# Shaping an antibody against a PqqD family protein

The starting design is an antibody Fv, a heavy and a light variable domain, set against a PqqD family protein from a Dermatophilaceae bacterium. All structures, gains, losses and ties here are computed, not measured.

Target: MTDPVVTATEVADALVGDDGAVVLVVSGGQHHVLRLSLLGQAIREIAATGVPMSRLTDELVGRFGGAGADPAADVVALVNQLESAGLVRVDG

Starting design: VH: EVQLQQSGPELVKPGASVKISCKASGYTFTRSKMNWMKQSPEKSLEWIGEINPKTGVTTDNQKFKAKATLTVDKSSSTAYMQLKSLTSEDSAVYYCARGPLLYWGQGTSVTVSS VL: DIVLTQSPASLAVSLGQRATISCRASESVLAVDGNYLQWYQQKPGQPPKVLIYAALFRISGVPARFSGSGSGTDFSLNIHPVEEDDIAMYFCQQGKQFPLTFGGGTKLEIK

Predicted complex (target, then binder):
Amino acid sequence: MTDPVVTATEVADALVGDDGAVVLVVSGGQHHVLRLSLLGQAIREIAATGVPMSRLTDELVGRFGGAGADPAADVVALVNQLESAGLVRVDG
Amino acid sequence: EVQLQQSGPELVKPGASVKISCKASGYTFTRSKMNWMKQSPEKSLEWIGEINPKTGVTTDNQKFKAKATLTVDKSSSTAYMQLKSLTSEDSAVYYCARGPLLYWGQGTSVTVSS
Amino acid sequence: DIVLTQSPASLAVSLGQRATISCRASESVLAVDGNYLQWYQQKPGQPPKVLIYAALFRISGVPARFSGSGSGTDFSLNIHPVEEDDIAMYFCQQGKQFPLTFGGGTKLEIK
């Protein structure tokens, strides 16, 4: 079974607070300022040194509680969005 | 344990001002924004604005810009909202909440009556 | 302003059955890190209590019978099975853009 590893990418700068974070991402030679909620920042913290997708899901459910009928699918979709924004990398 | 303790009920006359307090404990006051909401019996919840306790900078709902002034006192970990030129339309329960609105105070009832 | 339209305005459900509350946003509340939509329960004389964070995640300590679903503009709160303790007002709230806005609320009653 495939269990890809999610790793938080390095950002150019970050202001991390108790409400989430504001991060500076450089993409295509341009600077982008992105706001992250508590959820977005939690994903990047858990994935700081790499985490299997299944374990990321378990950690988020543990931190925020379970939700929906298919939490694994919801987290996969969320991770794919973060990857498209250059905030995480998925290997495997 | 995060707690937001608001000041007690206010019964006031039209045209007066009130200042509602929200004392925070159980977290670092300056690391989280403080929000204020209004709830009247005939309306849903309305967001009044937020204040950054570290800088004092506010983001206000235009609807309440002339009505409400948000301040903080960092030394006492207390946020304040002053409501001025009160009318019967201002009678409501007012809440403070720590961003992103996960921890709420108990509410302060304001009644404006002649 | 992002307008949140809840439906129904009130709902009467038998004990043990399913209650479904809808919240529709006038524009998407989805950002790169998920949906900026929360669900709250409010009982008389009490402040709102958060149930669901980011549309989908149940807050620690909230019973498993509460669940959230949806993305973008269409969201639902489901309660199954409904218990007497669930008699309350329910609100959705968006945090994607200022001003922060709330749905008009849904009153849940037991019939």
């Amino acid at each position: 079974m495939t269990d890809p590893v999610v790793t938080a990418t390095e950002v150019a700068d970050a202001l991390v607070g108790d409400d989430g974070a504001v991060v500076l991402v450089v993409s295509g030679g341009q600077h982008h300022v992105l706001r992250l909620s508590l959820l977005g920042q939690a994903i990047r913290e858990i994935a700081a040194t790499g985490v299997p997708m299944s374990r990321l899901t378990d950690e988020l459910v543990g931190r925020f509680g379970g939700a929906g009928a298919d939490p694994a699918a919801d987290v996969v979709a969320l991770v794919n969005q973060l990857e498209s924004a250059g905030l995480v990398r998925v290997d495997g | 344990e995060v707690q937001l303790q608001q000041s007690g009920p206010e019964l006031v006359k039209p045209g007066a001002s009130v200042k509602i307090s929200c004392k925070a404990s159980g977290y670092t006051f300056t690391r989280s924004k403080m929000n204020w909401m209004k709830q009247s019996p005939e309306k849903s919840l309305e967001w009044i604005g937020e204040i950054n306790p570290k800088t004092g900078v506010t983001t206000d709902n235009q609807k309440f810009k002339a009505k409400a002034t948000l301040t903080v006192d960092k030394s006492s970990s207390t946020a304040y909202m002053q409501l001025k030129s009160l009318t019967s339309e201002d009678s409501a329960v007012y809440y403070c909440a720590r961003g992103p609105l996960l921890y709420w105070g108990q509410g302060t009832s304001v009644t404006v009556s002649s | 302003d992002i307008v949140l339209t809840q439906s129904p305005a009130s709902l009467a459900v038998s004990l043990g059955q399913r209650a479904t509350i809808s919240c529709r946003a006038s524009e998407s509340v989805l950002a790169v890190d998920g949906n900026y939509l929360q669900w709250y329960q409010q009982k008389p004389g009490q402040p709102p209590k958060v149930l669901i964070y980011a549309a989908l995640f149940r807050i620690s300590g909230v019973p498993a019978r509460f669940s959230g679903s949806g993305s973008g503009t269409d969201f639902s709160l489901n309660i199954h099975p409904v218990e007497e303790d669930d008699i309350a007002m329910y609100f959705c709230q968006q945090g994607k853009q200022f001003p922060l806005t709330f749905g008009g609320g849904t009153k849940l009653e037991i019939k």

Residues are numbered sequentially along each chain. Binder residues are marked heavy or light; all others are the target's.

The heavy chain meets the acidic loop at Asp18 and Asp19. Light CDR-L1 and CDR-L3 lie along Arg35 to Ser37, where a strand leads into a helix. Light CDR-L2 and framework Tyr53 cover Leu38, Leu39, Phe64 and the loop after Phe64.

## Round 1: heavy Gly99

Problem: Heavy Gly99, in CDR-H3, grazes Asp19. Does glutamate in its place reduce predicted affinity?

Solution: Yes, it reduces it, and no reliable pose emerges. A larger, negative side chain may be unwelcome beside Asp19.

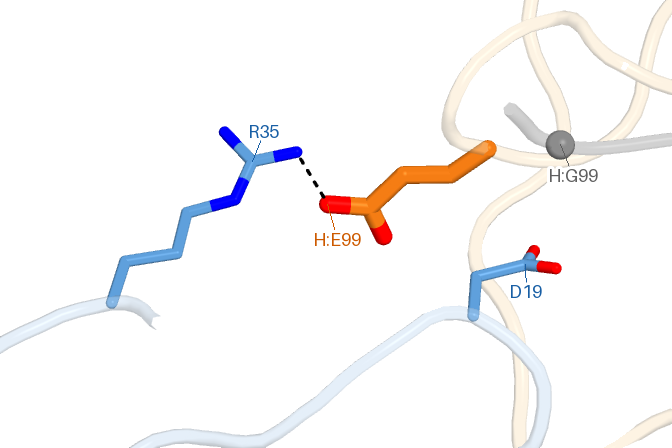
Glutamate in place of heavy Gly99 near Asp19 and Arg35, with the old side chain gray, the new one orange and target residues blue. The close-ups each come from a single predicted structure, whose polar contacts are dashed; the text counts only contacts that most of the models share.

## Round 2: light Asp33

Problem: Light Asp33, in CDR-L1, rests against Leu36 and Gly40 and hydrogen-bonds to Ser37, including its backbone. Does glutamate in its place weaken the modelled interaction?

Solution: Yes, greatly, and the pose becomes uncertain. The charge is unchanged, so the extra length probably misplaces the carboxylate.

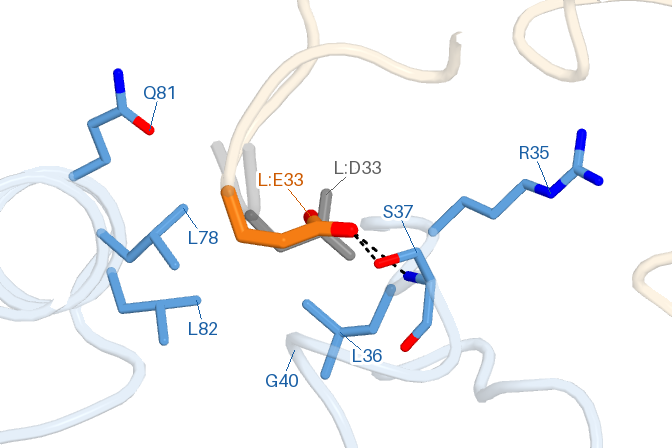
Glutamate in place of light Asp33, beside Leu36, Ser37 and Gly40.

## Round 3: heavy Leu102, light Asp33 and Tyr53

Problem: Tyrosine goes in place of heavy Leu102, which brushes Leu38, and glutamate in place of light Asp33, the partner of Ser37. Valine goes in place of light Tyr53, which bonds to the Leu38 backbone and covers Leu38, Leu39 and Phe64. Is this variant predicted to outperform the best design so far?

Solution: No, it underperforms badly, with no dependable pose. The glutamate alone causes a large loss, so the other mutations cannot be judged.

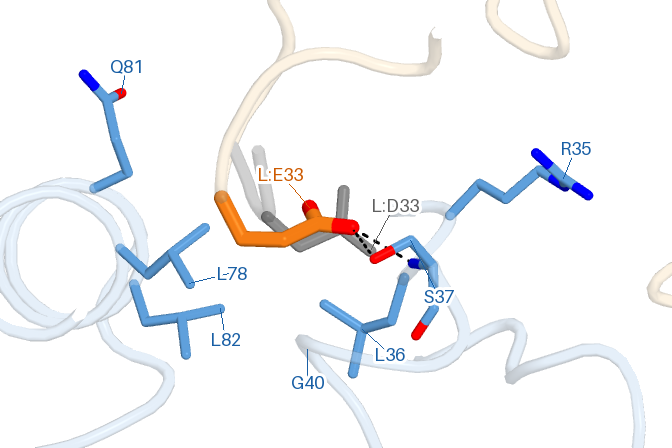
Glutamate in place of light Asp33 in the combined variant, near Leu36, Ser37 and Gly40.

## Round 4: light Asp33

Problem: Serine goes in place of light Asp33, which hydrogen-bonds to Ser37. Where does the prediction land relative to the best design so far?

Solution: Far below it, without a trustworthy pose. A short, neutral hydroxyl apparently cannot stand in for the carboxylate.

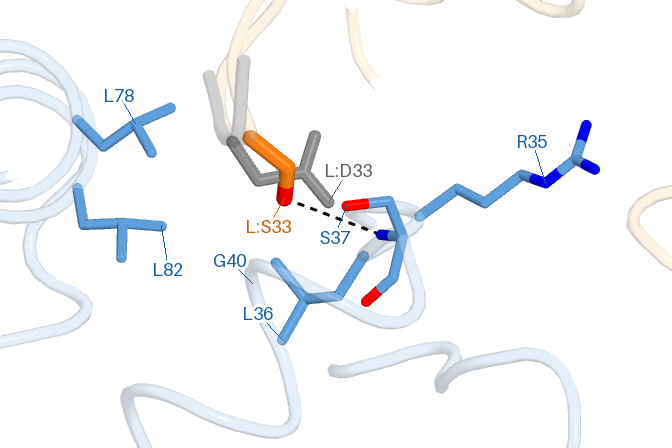
Serine in place of light Asp33, near Leu36, Ser37 and Gly40.

## Round 5: heavy Ser32, Lys33 and Leu102

Problem: Leucine goes in place of heavy Ser32 and glutamate in place of heavy Lys33; both old residues hydrogen-bond to Asp19, the lysine through a backbone bond. Phenylalanine goes in place of heavy Leu102, at the edge of Leu38. Predicted gain, loss or no change?

Solution: A large loss, and the pose is unresolved. Added bulk and negative charge beside the acidic loop are plausible causes, but no mutation is isolated.

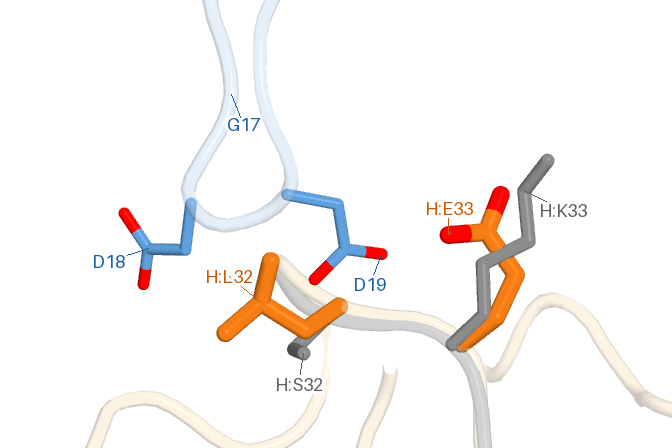
Leucine in place of heavy Ser32 and glutamate in place of heavy Lys33, laid onto the earlier design's pose beside Gly17, Asp18 and Asp19.

## Round 6: light Arg58

Problem: Light Arg58, in CDR-L2, pairs backbones with Gly65, bonds to the Gly66 backbone and lies against Gly66. Does tyrosine in its place reduce computed affinity?

Solution: Yes, it reduces it. The backbone pairing shifts to Gly66, and the tyrosine covers Gly66 to Gly68. Light Phe57 gains Leu60 and Ala67, while heavy Ser32 loses its bond to Asp19. The wider contact may not repay the altered hydrogen bonding.

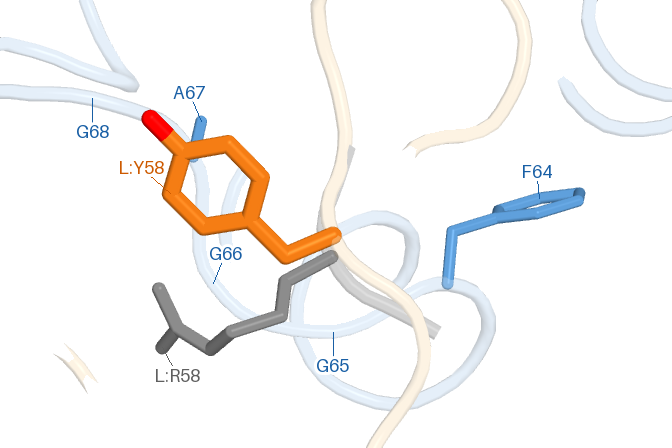
Tyrosine in place of light Arg58, along Gly65 to Gly68.

## Round 7: light Phe57

Problem: Light Phe57 nestles against Leu39 and Phe64. Does methionine in its place weaken the predicted interaction?

Solution: No, it is essentially unaffected. Methionine keeps these contacts and reaches Leu60, suggesting that a flexible nonpolar chain can substitute for the ring. The starting design stays.

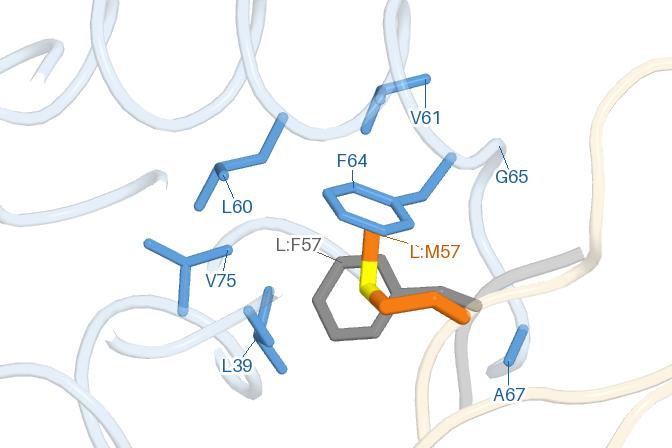
Methionine in place of light Phe57, among Leu39, Leu60 and Phe64.

## Round 8: light Ile59

Problem: Light Ile59 makes a backbone-to-backbone hydrogen bond with Phe64. With tryptophan in its place, is the variant predicted to outperform the best design so far?

Solution: Yes, it outperforms, and the mutation is carried forward. The backbone bond gives way to packing against Phe64. Covering that aromatic residue probably more than compensates.

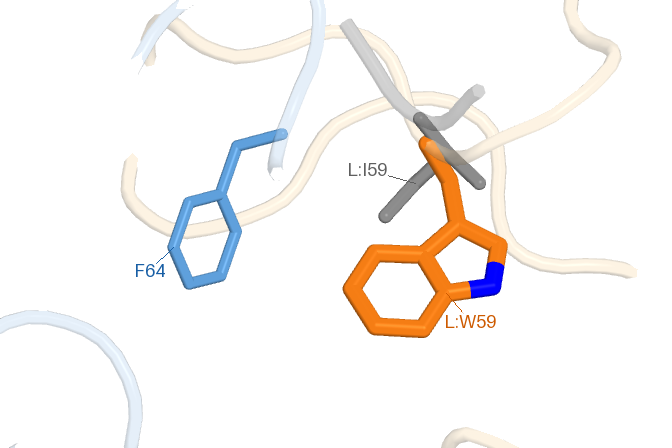
Tryptophan in place of light Ile59, next to Phe64.

## Round 9: light Tyr36

Problem: Light Tyr36, in CDR-L1, now leans on Ser37 and bonds to its backbone. With tryptophan in its place, where does the prediction land?

Solution: Above the best design so far, so it is kept. Tryptophan gives up the bond but spans Arg35, Leu36 and Ser37; its broader ring likely suits this stretch.

Elsewhere, light Phe98 gains Arg35, light Phe57 gains Leu78, and heavy Ser32 trades its Asp19 bond for simple contact. Light Tyr53 loses Leu39, and light Arg58 its pairing with Gly65.

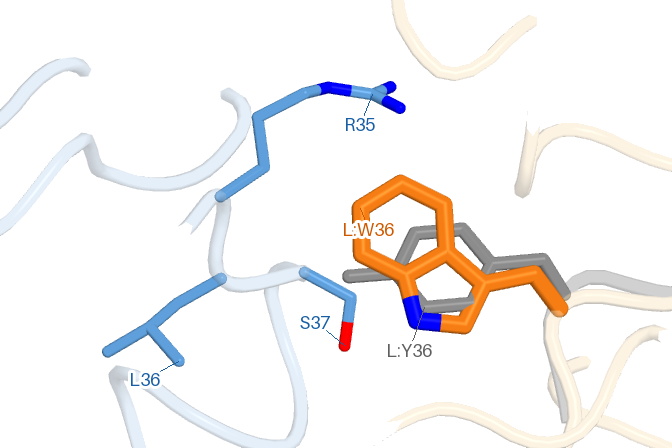
Tryptophan in place of light Tyr36, beside Arg35, Leu36 and Ser37.

## Round 10: light Gly34, Phe57 and Trp59

Problem: Serine goes in place of light Gly34, which skims Leu78 and Gln81. Valine goes in place of light Phe57, which contacts Leu39, Phe64, Ala67 and Leu78. Phenylalanine goes in place of light Trp59, against Phe64. Predicted gain, loss or no change?

Solution: A large loss, with no settled pose. Valine may underfill the hydrophobic pocket, or serine may crowd the neighboring helix; their effects cannot be separated.

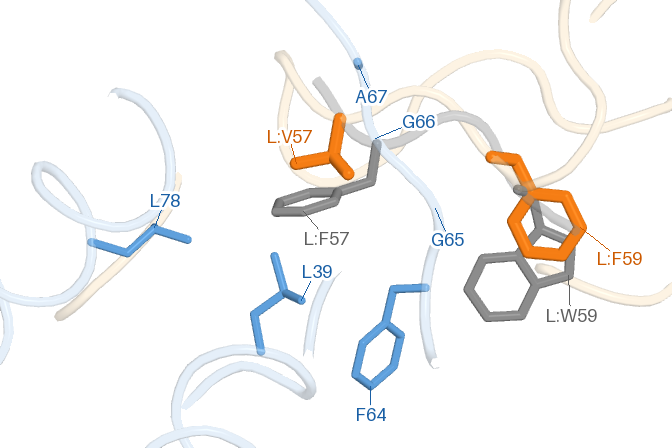
Valine in place of light Phe57 and phenylalanine in place of light Trp59, near Leu39, Phe64 and Leu78.

## Round 11: heavy Pro100, light Phe57 and Trp59

Problem: Glutamate goes in place of heavy Pro100, which touches Asp19 and Leu38. Tryptophan goes in place of light Phe57, amid Leu39, Phe64, Ala67 and Leu78, and leucine in place of light Trp59, against Phe64. Do these mutations reduce predicted affinity?

Solution: No, they raise it, and all are carried forward. Heavy Glu100 contacts Ser37 and Leu38 and bonds to the Leu38 backbone. Light Trp57 leaves Leu78 but adds Leu60, Val61 and Val75, while light Leu59 still covers Phe64. Light Tyr53 shifts its packing from Leu38 to Leu39 and adds a bond to the Leu39 backbone. Heavy Ser32 eases away from Asp19.

A fuller pocket and a carboxylate at the helix start may both help, but the credit belongs to the combination.

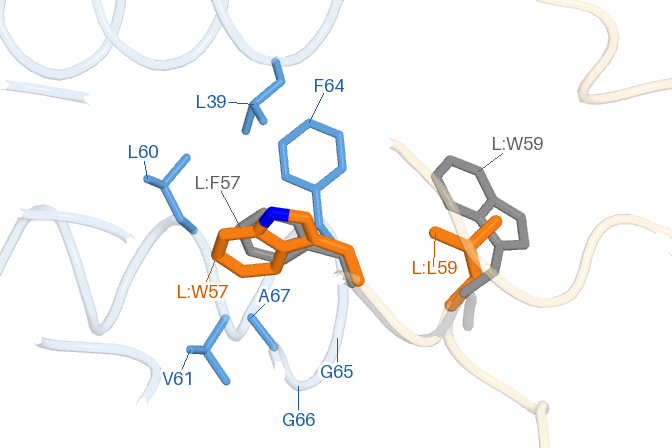
Tryptophan in place of light Phe57 and leucine in place of light Trp59, near Leu39, Leu60, Val61 and Phe64.

## Round 12: light Ser60

Problem: Light Ser60, in CDR-L2, has no lasting target contact. Does aspartate in its place weaken the modelled interaction?

Solution: No, it is essentially unaffected. Aspartate only brushes Gly65, probably too peripheral to matter. Serine stays.

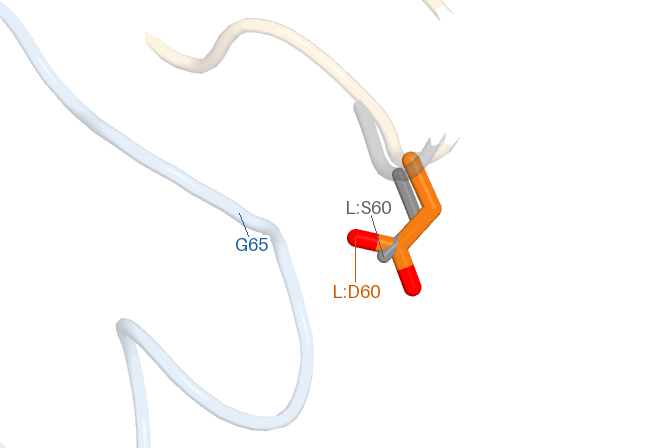
Aspartate in place of light Ser60, near Gly65.

## Round 13: light Lys96

Problem: Light Lys96, in CDR-L3, makes a backbone hydrogen bond to Arg35. With leucine in its place, is the variant predicted to outperform the best design so far?

Solution: No, they perform alike, and lysine stays. The bond survives, presumably because it does not need the lysine side chain. A salt bridge between heavy Arg98 and Asp18, seen in the starting design, reappears without net benefit.

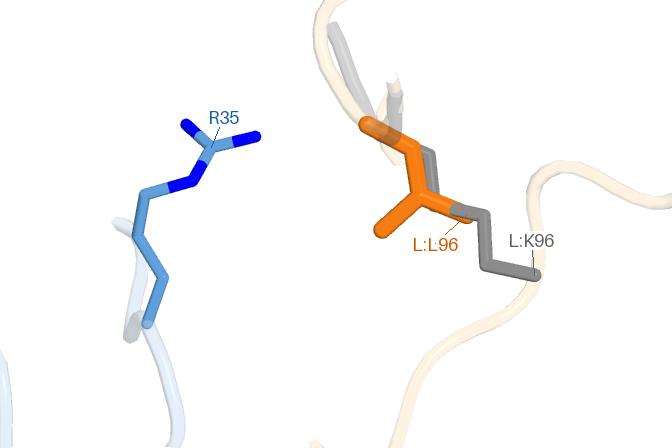
Leucine in place of light Lys96, near Arg35.

## Round 14: heavy Pro53

Problem: Heavy Pro53, in CDR-H2, makes no consistent target contact. With alanine in its place, where does the prediction land?

Solution: On par with the best design so far. Alanine also stays clear of the target, which likely explains the tie. Proline remains.

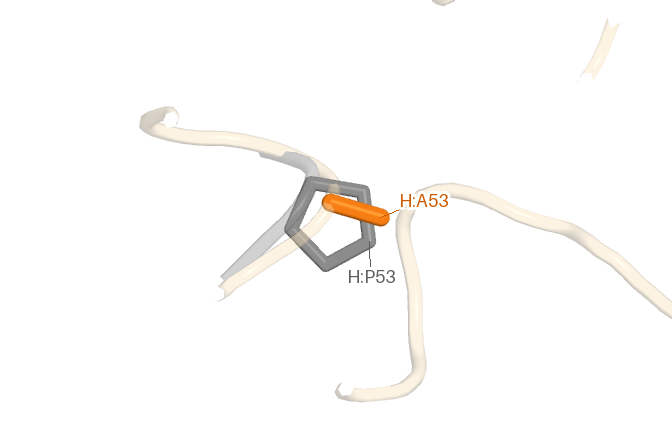
Alanine in place of heavy Pro53, with no target residue close enough to draw.

## Round 15: heavy Arg31

Problem: Heavy Arg31, in CDR-H1, lies against Asp18, pairs backbones with it and forms a salt bridge to it. Predicted gain, loss or no change from valine in its place?

Solution: Loss. Packing and backbone pairing persist, but the salt bridge disappears, pointing to the positive charge as the useful feature.

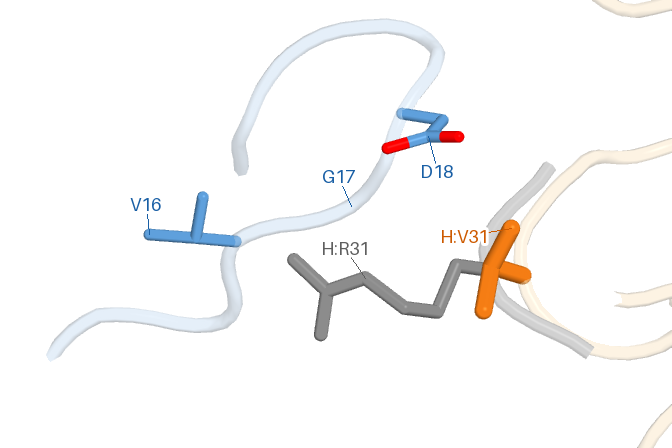
Valine in place of heavy Arg31, beside Val16, Gly17 and Asp18.

## Round 16: heavy Ser32

Problem: Heavy Ser32 now only grazes Asp18 and Asp19. Does tyrosine in its place reduce computed affinity?

Solution: Yes, it reduces it. The ring presses against both aspartates, and heavy Arg31 loses its backbone pairing with Asp18. The bulk probably nudges the loops apart.

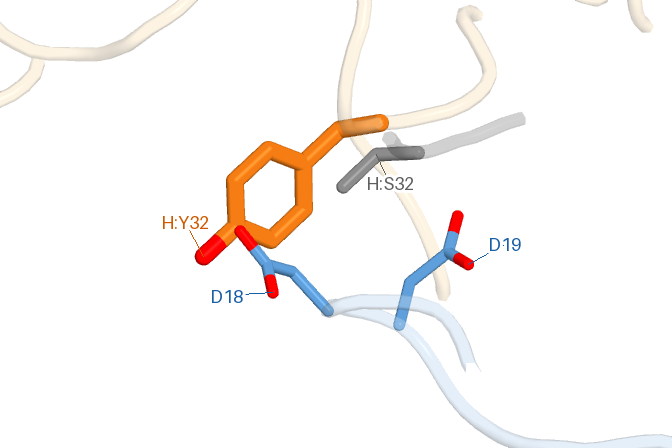
Tyrosine in place of heavy Ser32, beside Asp18 and Asp19.

## Round 17: light Arg58

Problem: Light Arg58 now pairs backbones with Gly66. Does tyrosine in its place weaken the predicted interaction in this setting?

Solution: Yes, it weakens it. Tyrosine keeps the pairing and adds packing against Gly66, so the contacts do not explain the loss. Altered hydrogen bonding therefore cannot be the whole story at this position.

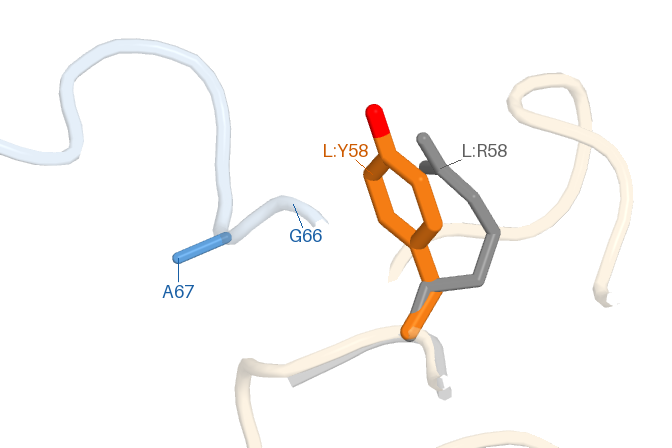
Tyrosine in place of light Arg58, near Gly66 and Ala67.

## Round 18: light Asp33

Problem: Light Asp33 still rests against Leu36 and Gly40 and bonds to Ser37. With threonine in its place, is the variant predicted to outperform the best design so far?

Solution: No, it falls far short. Threonine makes the same contacts, so these alone offer no explanation. Backbone amides at a helix start favor negative charge; with glutamate and serine also losing, the site seems to need both aspartate's charge and its length.

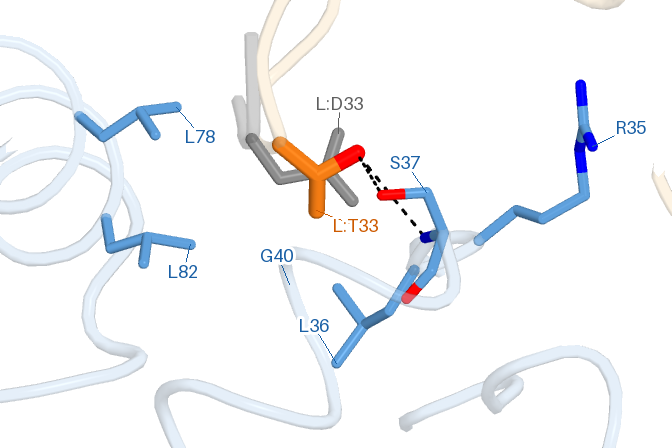
Threonine in place of light Asp33, beside Leu36, Ser37 and Gly40.

## The final design

The best design overall comes from round 11. It carries heavy Glu100 and light Trp36, Trp57 and Leu59, and is predicted to bind far better than the start, with a confidently modelled interface.

Final design: VH: EVQLQQSGPELVKPGASVKISCKASGYTFTRSKMNWMKQSPEKSLEWIGEINPKTGVTTDNQKFKAKATLTVDKSSSTAYMQLKSLTSEDSAVYYCARGELLYWGQGTSVTVSS VL: DIVLTQSPASLAVSLGQRATISCRASESVLAVDGNWLQWYQQKPGQPPKVLIYAALWRLSGVPARFSGSGSGTDFSLNIHPVEEDDIAMYFCQQGKQFPLTFGGGTKLEIK

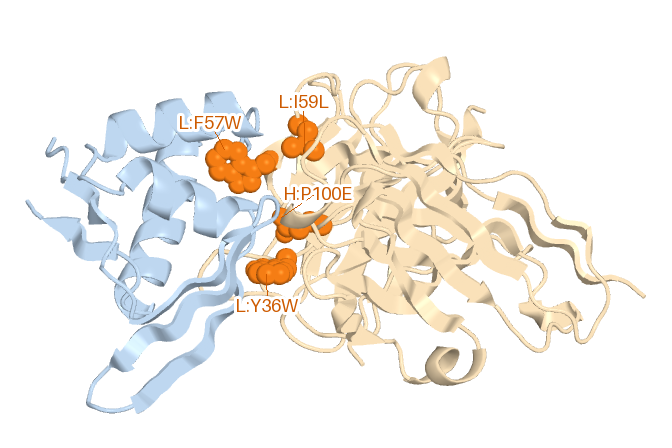
The whole final complex, with the target pale blue, the binder pale orange and side chains that differ from the start as orange spheres.

## What this target wants

Around Ser37 and the helix start, the predictions favor aspartate at light 33 above every replacement tried, and a broad tryptophan at light 36. Heavy Glu100 and light Tyr53 supply further bonds to the target's backbone, though neither is tested alone.

In the pocket around Leu39, Leu60 and Phe64, they favor a large nonpolar residue at light 57, with tryptophan in the best combination. Light 59 covers Phe64 with tryptophan or, in that combination, leucine.

At the acidic loop, they favor arginine at heavy 31 and small residues at heavy 32 and 99. Light 60, light 96 and heavy 53 tolerate the mutations tried.

The predictions argue against changing light Asp33, placing tyrosine at light 58, removing the charge of heavy Arg31, or crowding Asp18 and Asp19 with bulky or acidic side chains.